The starting design was a small helical binder of 80 residues, modelled against a DUF721 domain-containing protein from Burkholderiales.

Target sequence: MRTVRVREAVPVIQAVQRAPGLAGLAQLADLSAQCLKTVAPLIPAGMRSGVQAGPLNEGQWCLLAANSAVAAKLRQLVPAFAAHLRTHGHDVQEIRIKISMQR

Starting binder sequence: SEEAYQKPRNFLREPENEKLVALILIQAEDKGISLKKVLKELRKALEKAGLSDSEVKGALDAVKEIAKENGLFKDYFASQ

Computed backbone of the complex, before any changes:
């Protein structure tokens, strides 16, 4: 646990993760992050900082790319991602690549 | 107090916590859940966990800032 006053820090993150109206969102977010962690070794190290986990819904998983060059490379890797996720027990039937509009 | 406001705010703004919050917000937006609803549910959970009014406000402000900085819920921020 990071060193923040225990009362404020621990209840806040747990409340986000456990709120009844938010618990399903937090679980899907965690599963999406796990999917990215699983496929990260297949992503060239030089472009990994340009890849972000996106929504996971009904077996459709989205990866967010920083730009079109990253997106193009990720699209080439989708068959490898799908196979790797299946081997590791992830329930993902479709992978979509979208470009992030963070600017 | 100012300390009660800043601590939960600063905690959620730490890089790993901020990533988790952003991904939850991305997931909520994709499902069509409004930021207003997210904030309402979070407020209820934080109050149930015993956080003070100042602590709750600090946490909710951090969530709003993360949403805005990630370009999420643009309709919410356009109406502010």
């Amino acid at each position: 646990m990071r060193t923040v006053r225990v009362r404020e820090a621990v209840p806040v993150i747990q409340a986000v993760q456990r709120a009844p109206g938010l618990a399903g969102l937090a679980q899907l977010a965690d599963l999406s992050a796990q999917c990215l962690k699983t496929v990260a070794p297949l992503i060239p190290a030089g472009m990994r900082s340009g890849v972000q986990a996106g929504p996971l819904n009904e077996g459709q998983w989205c990866l967010l790319a920083a730009n079109s060059a990253v997106a193009a490379k990720l699209r080439q890797l989708v068959p490898a991602f799908a196979a790797h996720l299946r081997t590791h027990g992830h329930d993902v039937q479709e992978i979509r690549i979208k470009i992030s509009m963070q600017r | 107090s100012e300390e009660a406001y800043q601590k939960p705010r600063n905690f959620l703004r730490e890089p790993e916590n901020e990533k988790l919050v952003a991904l939850i917000l991305i997931q909520a937006e994709d499902k069509g859940i409004s930021l207003k609803k997210v904030l309402k549910e979070l407020r209820k959970a934080l109050e149930k966990a015993g956080l003070s009014d100042s602590e709750v406000k600090g946490a909710l402000d951090a969530v709003k800032e993360i949403a805005k900085e990630n370009g999420l819920f643009k309709d919410y921020f356009a109406s502010q």

The binder's second helix lay across the target's helical residues Leu25 to Ala33 and the strand running from Ala53 to Asn57. There, binder Leu23 packed against small side chains, while binder Gln27 hydrogen-bonded to target Asn57 and the backbone of Leu56. The third helix covered a largely nonpolar stretch from target Val12 to Leu22, with the first and fourth helices at its edge.

All structures and binding effects here are computational estimates that only experiments could confirm. Each trial mutated the binder and was compared with the parent sequence, the best design up to that point.

## Trial 1: L20R, I26R, Q27N

Together, L20R, I26R and Q27N were predicted to be neutral. Binder Arg20 formed a salt bridge with target Asp30, and Arg26 traded contact with target Gly54 for Leu64. The shorter Asn27 kept the hydrogen bond to the target's Leu56 backbone but lost the one to Asn57. Gains and losses may have cancelled, and the parent sequence stayed.

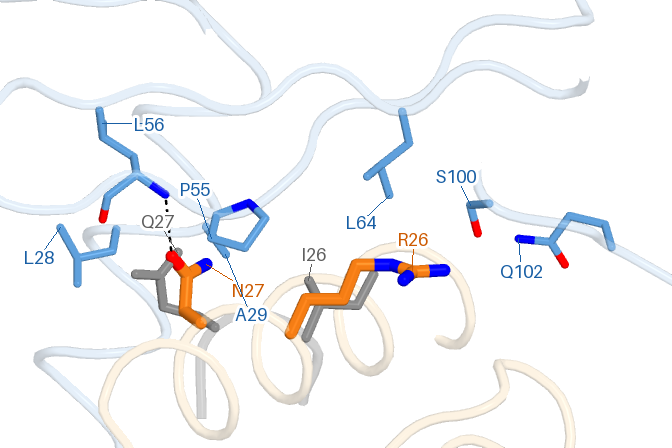
Q27N and I26R near target Leu28, Pro55, Leu56 and Leu64, with old side chains in gray, new ones in orange and target residues in blue. In every panel, a dashed line is a polar contact in that particular model; a bond that most other predictions lack is treated as absent in the text.

## Trial 2: F11M, A28K, E55T

Predicted affinity fell sharply with F11M, A28K and E55T. In the parent sequence, these positions touched target Ala9 and Ile13, Leu25, and Glu8, respectively. The variant could not be placed reliably on the target, so its contacts offered no explanation.

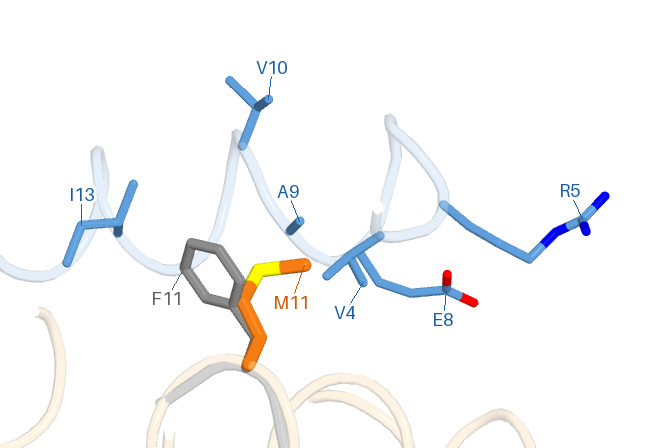
F11M, with the variant laid onto the earlier pose, near target Ala9, Val10 and Ile13.

## Trial 3: E16Q, A28L, E41W

The combination of E16Q, A28L and E41W was predicted to be very harmful. Binder Glu16 had made no lasting contact, whereas Ala28 had rested on target Leu25 and Glu41 on Gly21 and Leu22. Again no dependable pose emerged. This trial and the previous one both enlarged Ala28, which hints at limited room, although neither tested it alone.

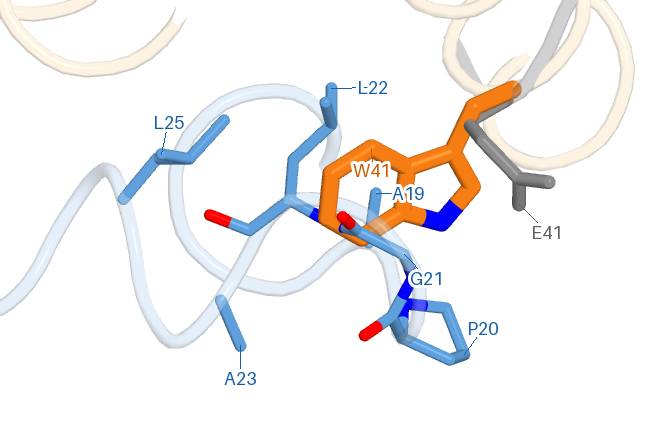
E41W, with the variant overlaid on the earlier pose, beside target Gly21 and Leu22.

## Trial 4: L42R

On its own, L42R was predicted to be strongly deleterious. Binder Leu42 had packed against target Val16, and the arginine variant had no trustworthy pose. A likely reason is the cost of burying a charge against nonpolar side chains.

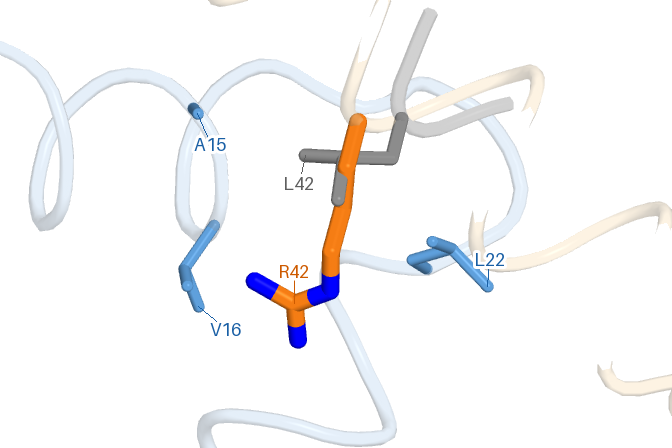
L42R near target Ala15, Val16 and Leu22.

## Trial 5: K7A, F11E, L42F

K7A, F11E and L42F left predicted affinity about the same. Binder Ala7 removed a positive charge from beside target Arg5, along with the packing there. Glu11 replaced aromatic packing on target Ala9 and Ile13 with contacts at Pro11 and Val12 and hydrogen bonds to the Val12 and Ile13 backbone. Phe42 reached beyond target Val16 to Ala19 and Leu22. None was carried forward.

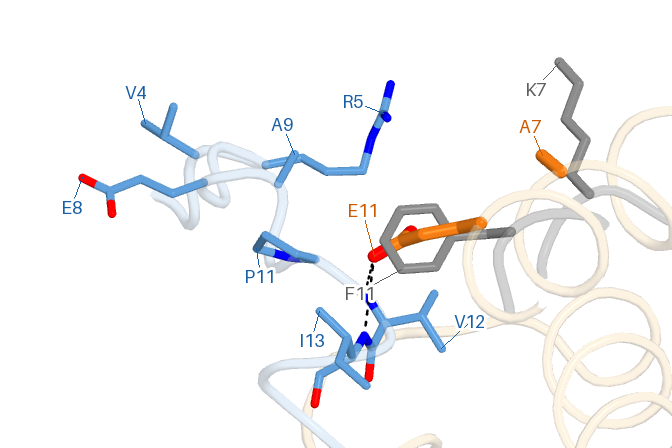
F11E and K7A near target Arg5, Ala9, Pro11, Val12 and Ile13.

## Trial 6: L46F

L46F was predicted to be harmless but no improvement. Binder Leu46 had touched target Val12, and the ring extended this to Ala15 and Val16, while binder Ala28 lost contact with target Leu25. The patch apparently had room for a larger hydrophobic group without rewarding it, and Leu46 remained.

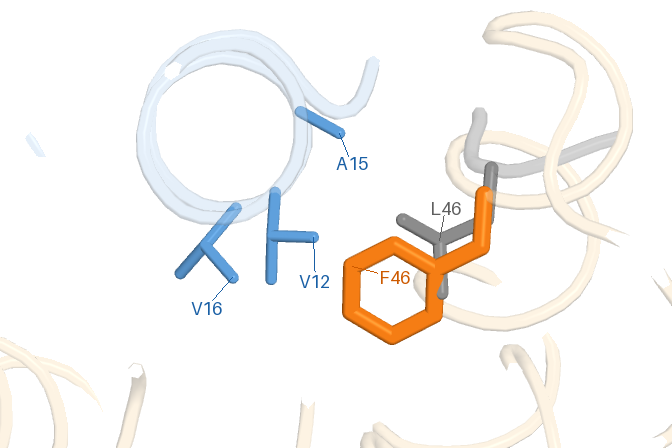
L46F against target Val12, Ala15 and Val16.

## Trial 7: Q27M, D30Y, V38A

A large drop in predicted affinity followed Q27M, D30Y and V38A. Binder Met27 still packed well, but its side chain could not replace glutamine's hydrogen bonds to target Leu56 and Asn57. Tyr30 gave up aspartate's bond to target Asn57, and Ala38 scarcely reached target Leu22. Lost polar anchoring, thinner packing or both could account for the result.

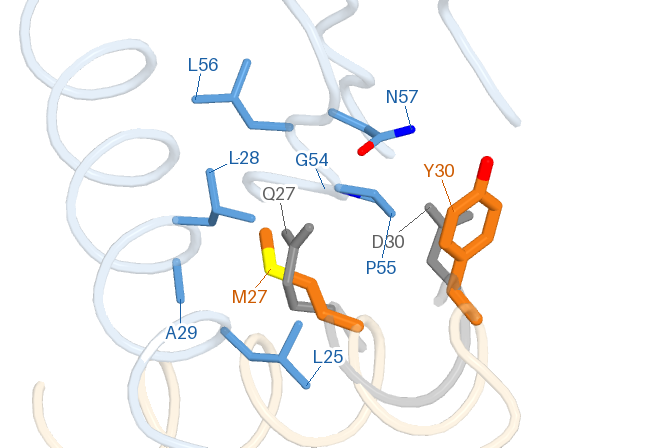
Q27M and D30Y near target Leu25, Leu28, Pro55, Leu56 and Asn57.

## Trial 8: K7N, D30T, K31T

K7N, D30T and K31T were predicted to be highly deleterious as a set. Binder Asn7 no longer touched target Arg5. Neither threonine kept its predecessor's hydrogen bond to target Asn57, and Thr31 only grazed target Leu25, where lysine had packed. Lysine's long hydrocarbon stem can serve as a nonpolar contact, which may have been part of the loss.

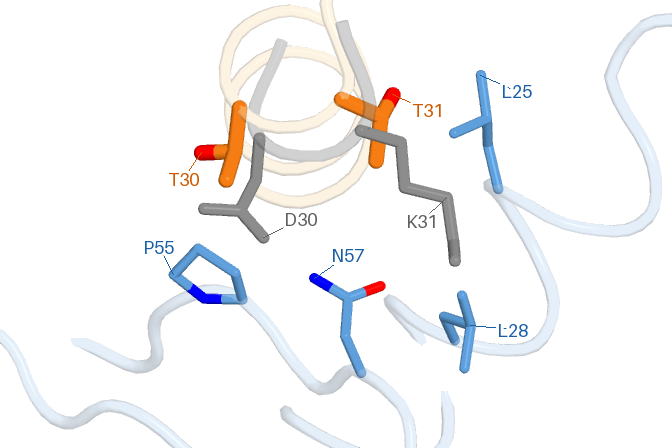
K31T and D30T near target Leu25, Pro55 and Asn57.

## Trial 9: I26R, Q27N, L51K

With I26R, Q27N and L51K, predicted affinity increased, and the variant became the parent sequence. The binder shifted on the target. Its Arg26 packed on target Pro55 and Leu64 and hydrogen-bonded to Gln52, while Asn27 preserved the bond to the Leu56 backbone. Lys51 made no steady contact where leucine had brushed target Pro11 and Val12.

The first two mutations had been predicted to be neutral alongside L20R, so the benefit seems to have depended on context, perhaps on the new pose.

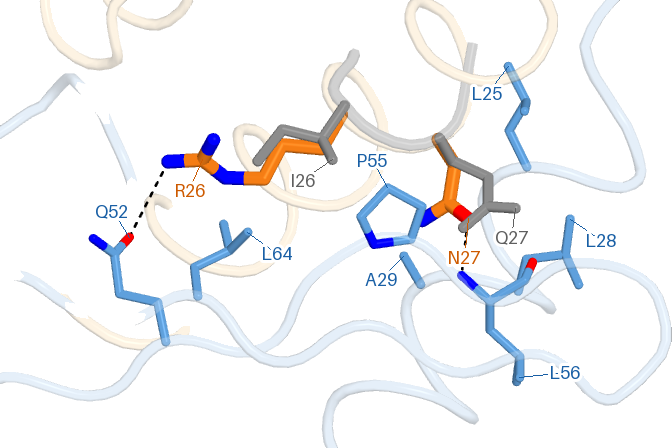
Q27N and I26R near target Gln52, Pro55, Leu56 and Leu64.

## Trial 10: V38F

The single mutation V38F was predicted to be beneficial and was carried forward. Binder Val38 had packed only against target Leu22, whereas phenylalanine spanned Leu22 and Leu25. The ring probably covered nonpolar surface that valine was too short to reach. Predicted affinity rose even though a salt bridge between binder Glu18 and target Arg5 disappeared.

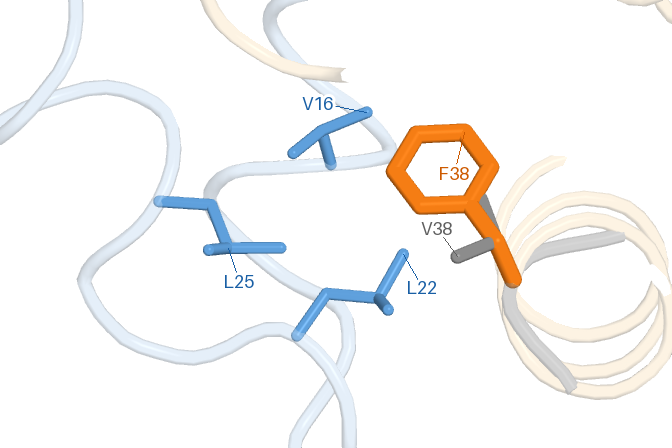
V38F near target Val16, Leu22 and Leu25.

## Trial 11: V21I, R26Y, L46K

Combining V21I, R26Y and L46K lowered predicted affinity substantially. Binder Ile21 gained packing on target Val12 and Ile13, and Tyr26 kept arginine's packing while hydrogen-bonding to target Ser100. Lys46, however, lost leucine's firm contact with target Ala15. A charge beside this nonpolar patch is a plausible cause, though it was not isolated.

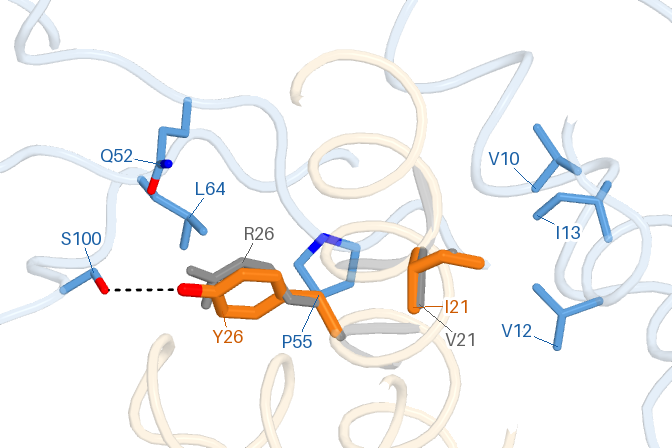
R26Y and V21I near target Val12, Ile13, Pro55, Leu64 and Ser100.

## Trial 12: L20R, L42F, V63A

L20R, L42F and V63A made little difference to predicted affinity. Binder Arg20 exchanged packing on target Ala29 for the salt bridge to Asp30, and Phe42 added target Val16 to its Val12 and Ala15 contacts. Ala63 lost only a faint touch on target Val12. Position 42 again accommodated a large nonpolar residue, but the parent sequence was unchanged.

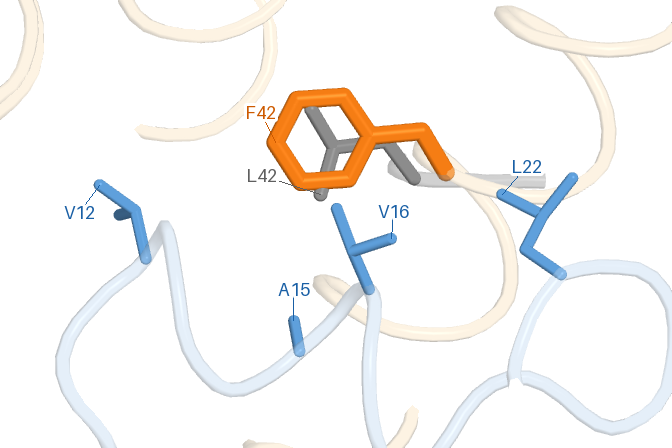
L42F against target Val12, Ala15 and Val16.

## Trial 13: P8V, F11E, L20R

P8V, F11E and L20R were predicted to be helpful, and all three entered the parent sequence. Binder Arg20 kept leucine's packing on target Ile13 and paired with target Asp30. Glu11 packed on target Val10, where phenylalanine had merely skimmed Pro11. Position 8 made no steady contact before or after, though replacing proline can make a helix more regular. Both L20R and F11E had appeared in combinations predicted to be neutral, so no one mutation can take the credit.

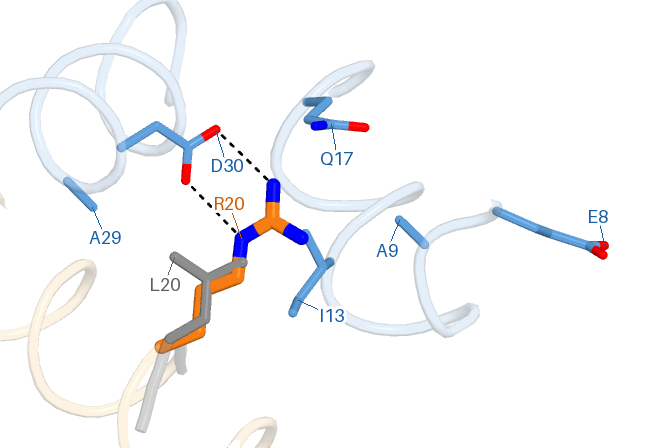
L20R near target Ile13, Ala29 and Asp30.

## Trial 14: R20W, F38D, A45V

Predicted affinity decreased steeply with R20W, F38D and A45V. Binder Trp20 packed broadly on target Ile13, Val16, Gln17 and Ala26, but reduced the Asp30 salt bridge to a hydrogen bond. Val45 kept alanine's contacts. Asp38 abandoned the ring's packing and put a charge near target Leu25, a likely liability given trial 10.

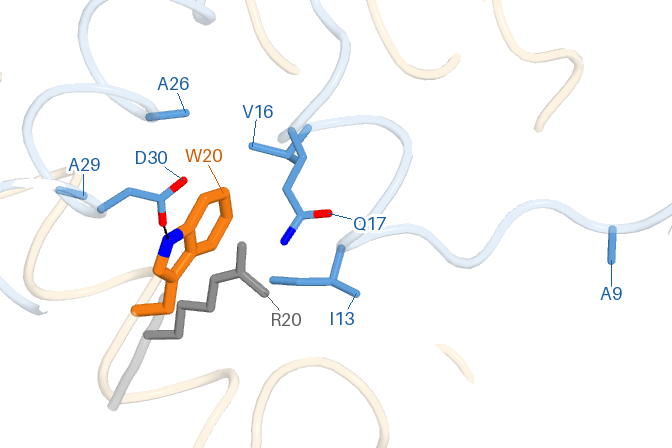
R20W among target Ile13, Val16, Gln17, Ala26 and Asp30.

## Trial 15: R26N, E69A, N70K

The set R26N, E69A and N70K was predicted to be deleterious. Binder Asn26 still touched target Pro55 but fell short of Leu64. Positions 69 and 70 had only glancing contacts near target Gln102, and Lys70 now also approached target Arg103, a like charge. Reduced reach at position 26 was the clearest change, though not a proven cause.

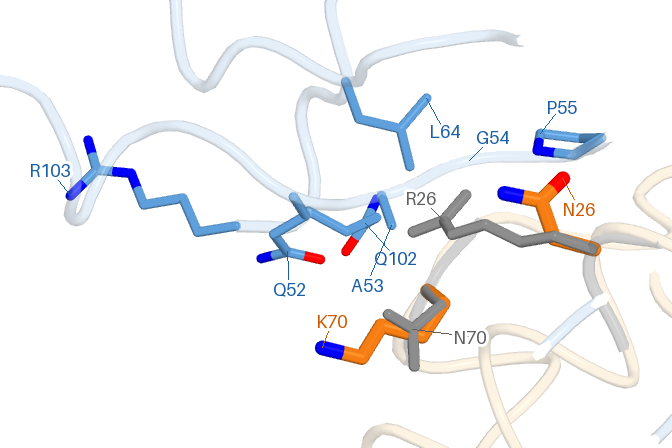
R26N and N70K near target Pro55, Leu64, Gln102 and Arg103.

## Trial 16: L23R, R26M, D30Y

Introducing L23R, R26M and D30Y was predicted to be severely harmful. Binder Leu23 had nestled among target Ala29, Ser32, Ala33, Ala53 and Gly54. Arginine hydrogen-bonded to the Ala29 backbone but lost Ser32 and Gly54. Met26 retained arginine's packing, and Tyr30 gained contacts with target Asn57 and Gln60. The charge in leucine's snug site is a reasonable suspect, although D30Y also featured in trial 7's predicted loss.

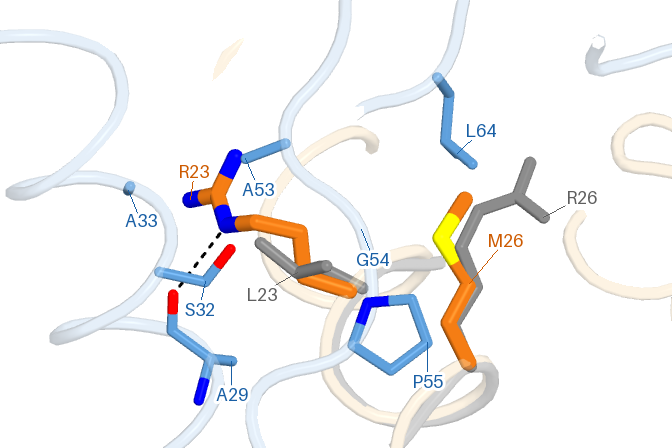
L23R and R26M near target Ala29, Ser32, Ala33, Gly54, Pro55 and Leu64.

## Trial 17: E11R, R26Q, L42P

E11R, R26Q and L42P brought a large decrease in predicted affinity. Binder Arg11 left target Val10 and sat near the like-charged target Arg7, while Gln26 lost target Leu64. Pro42 gave up packing on target Val12 and, lacking a backbone amide hydrogen, may have disturbed the third helix. Any of these could have contributed.

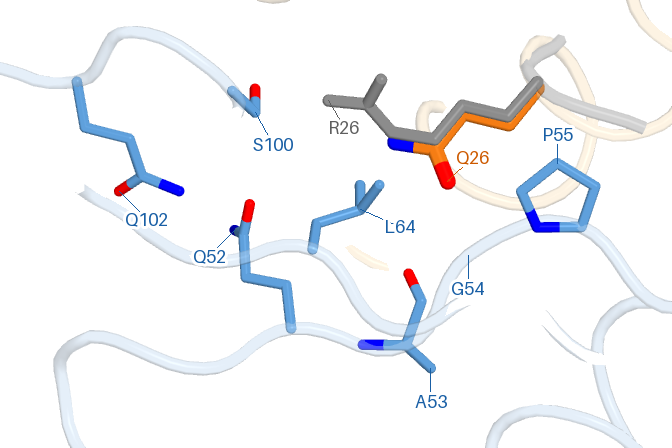
R26Q near target Gln52, Pro55 and Leu64.

## Trial 18: K51T

K51T was predicted to be neutral. Binder Lys51, in a loop, had by now settled against target Pro11, and threonine let that contact go. It therefore seemed to matter little, and lysine was kept.

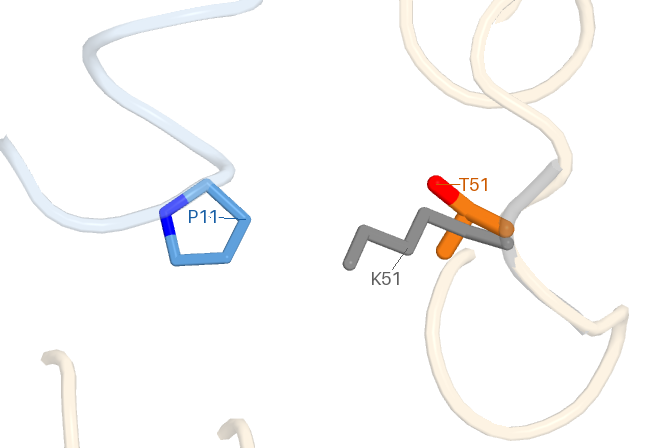
K51T beside target Pro11.

## The final design

The best design came from trial 13 and carried P8V, F11E, L20R, I26R, Q27N, V38F and L51K. Its predicted binding was far better than the starting design's, and its interface was modelled with confidence.

Final binder sequence: SEEAYQKVRNELREPENEKRVALILRNAEDKGISLKKFLKELRKALEKAGKSDSEVKGALDAVKEIAKENGLFKDYFASQ

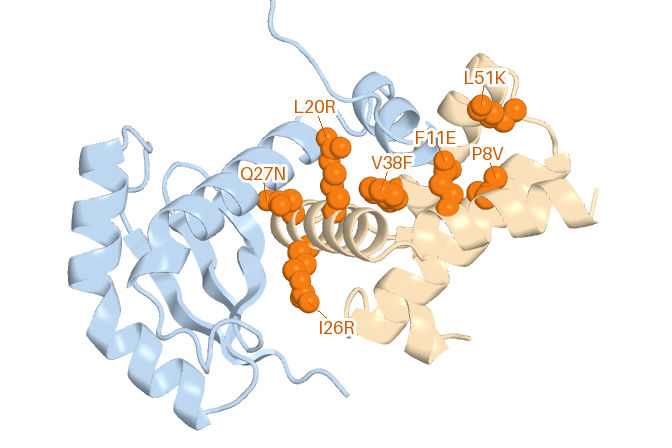
The whole final complex, with the target in pale blue, the binder in pale orange and side chains that differ from the start as orange spheres.

The predictions favor nonpolar cover from the binder's third helix, where single mutations gave the clearest evidence. Position 38 preferred phenylalanine to valine, bridging target Leu22 and Leu25. Positions 42 and 46 suited leucine and tolerated phenylalanine against target Val12, Ala15 and Val16.

On the second helix, where the evidence came from combinations, the predictions favor leucine at 23 among the target's small residues and a long side chain at 26, arginine in the best design, reaching target Pro55 and Leu64. They also favor an amide at 27 bonding to the target's Leu56 backbone. Binder Arg20 paired well with target Asp30, and binder Ala28 and Lys31 helped cover target Leu25.

The clearest thing to avoid is a buried charge at binder position 42. More tentatively, the predictions argue against charges at 23, 38 and 46, bulk at 28, tyrosine at 30, proline in the third helix and a positive residue at 11 facing target Arg7.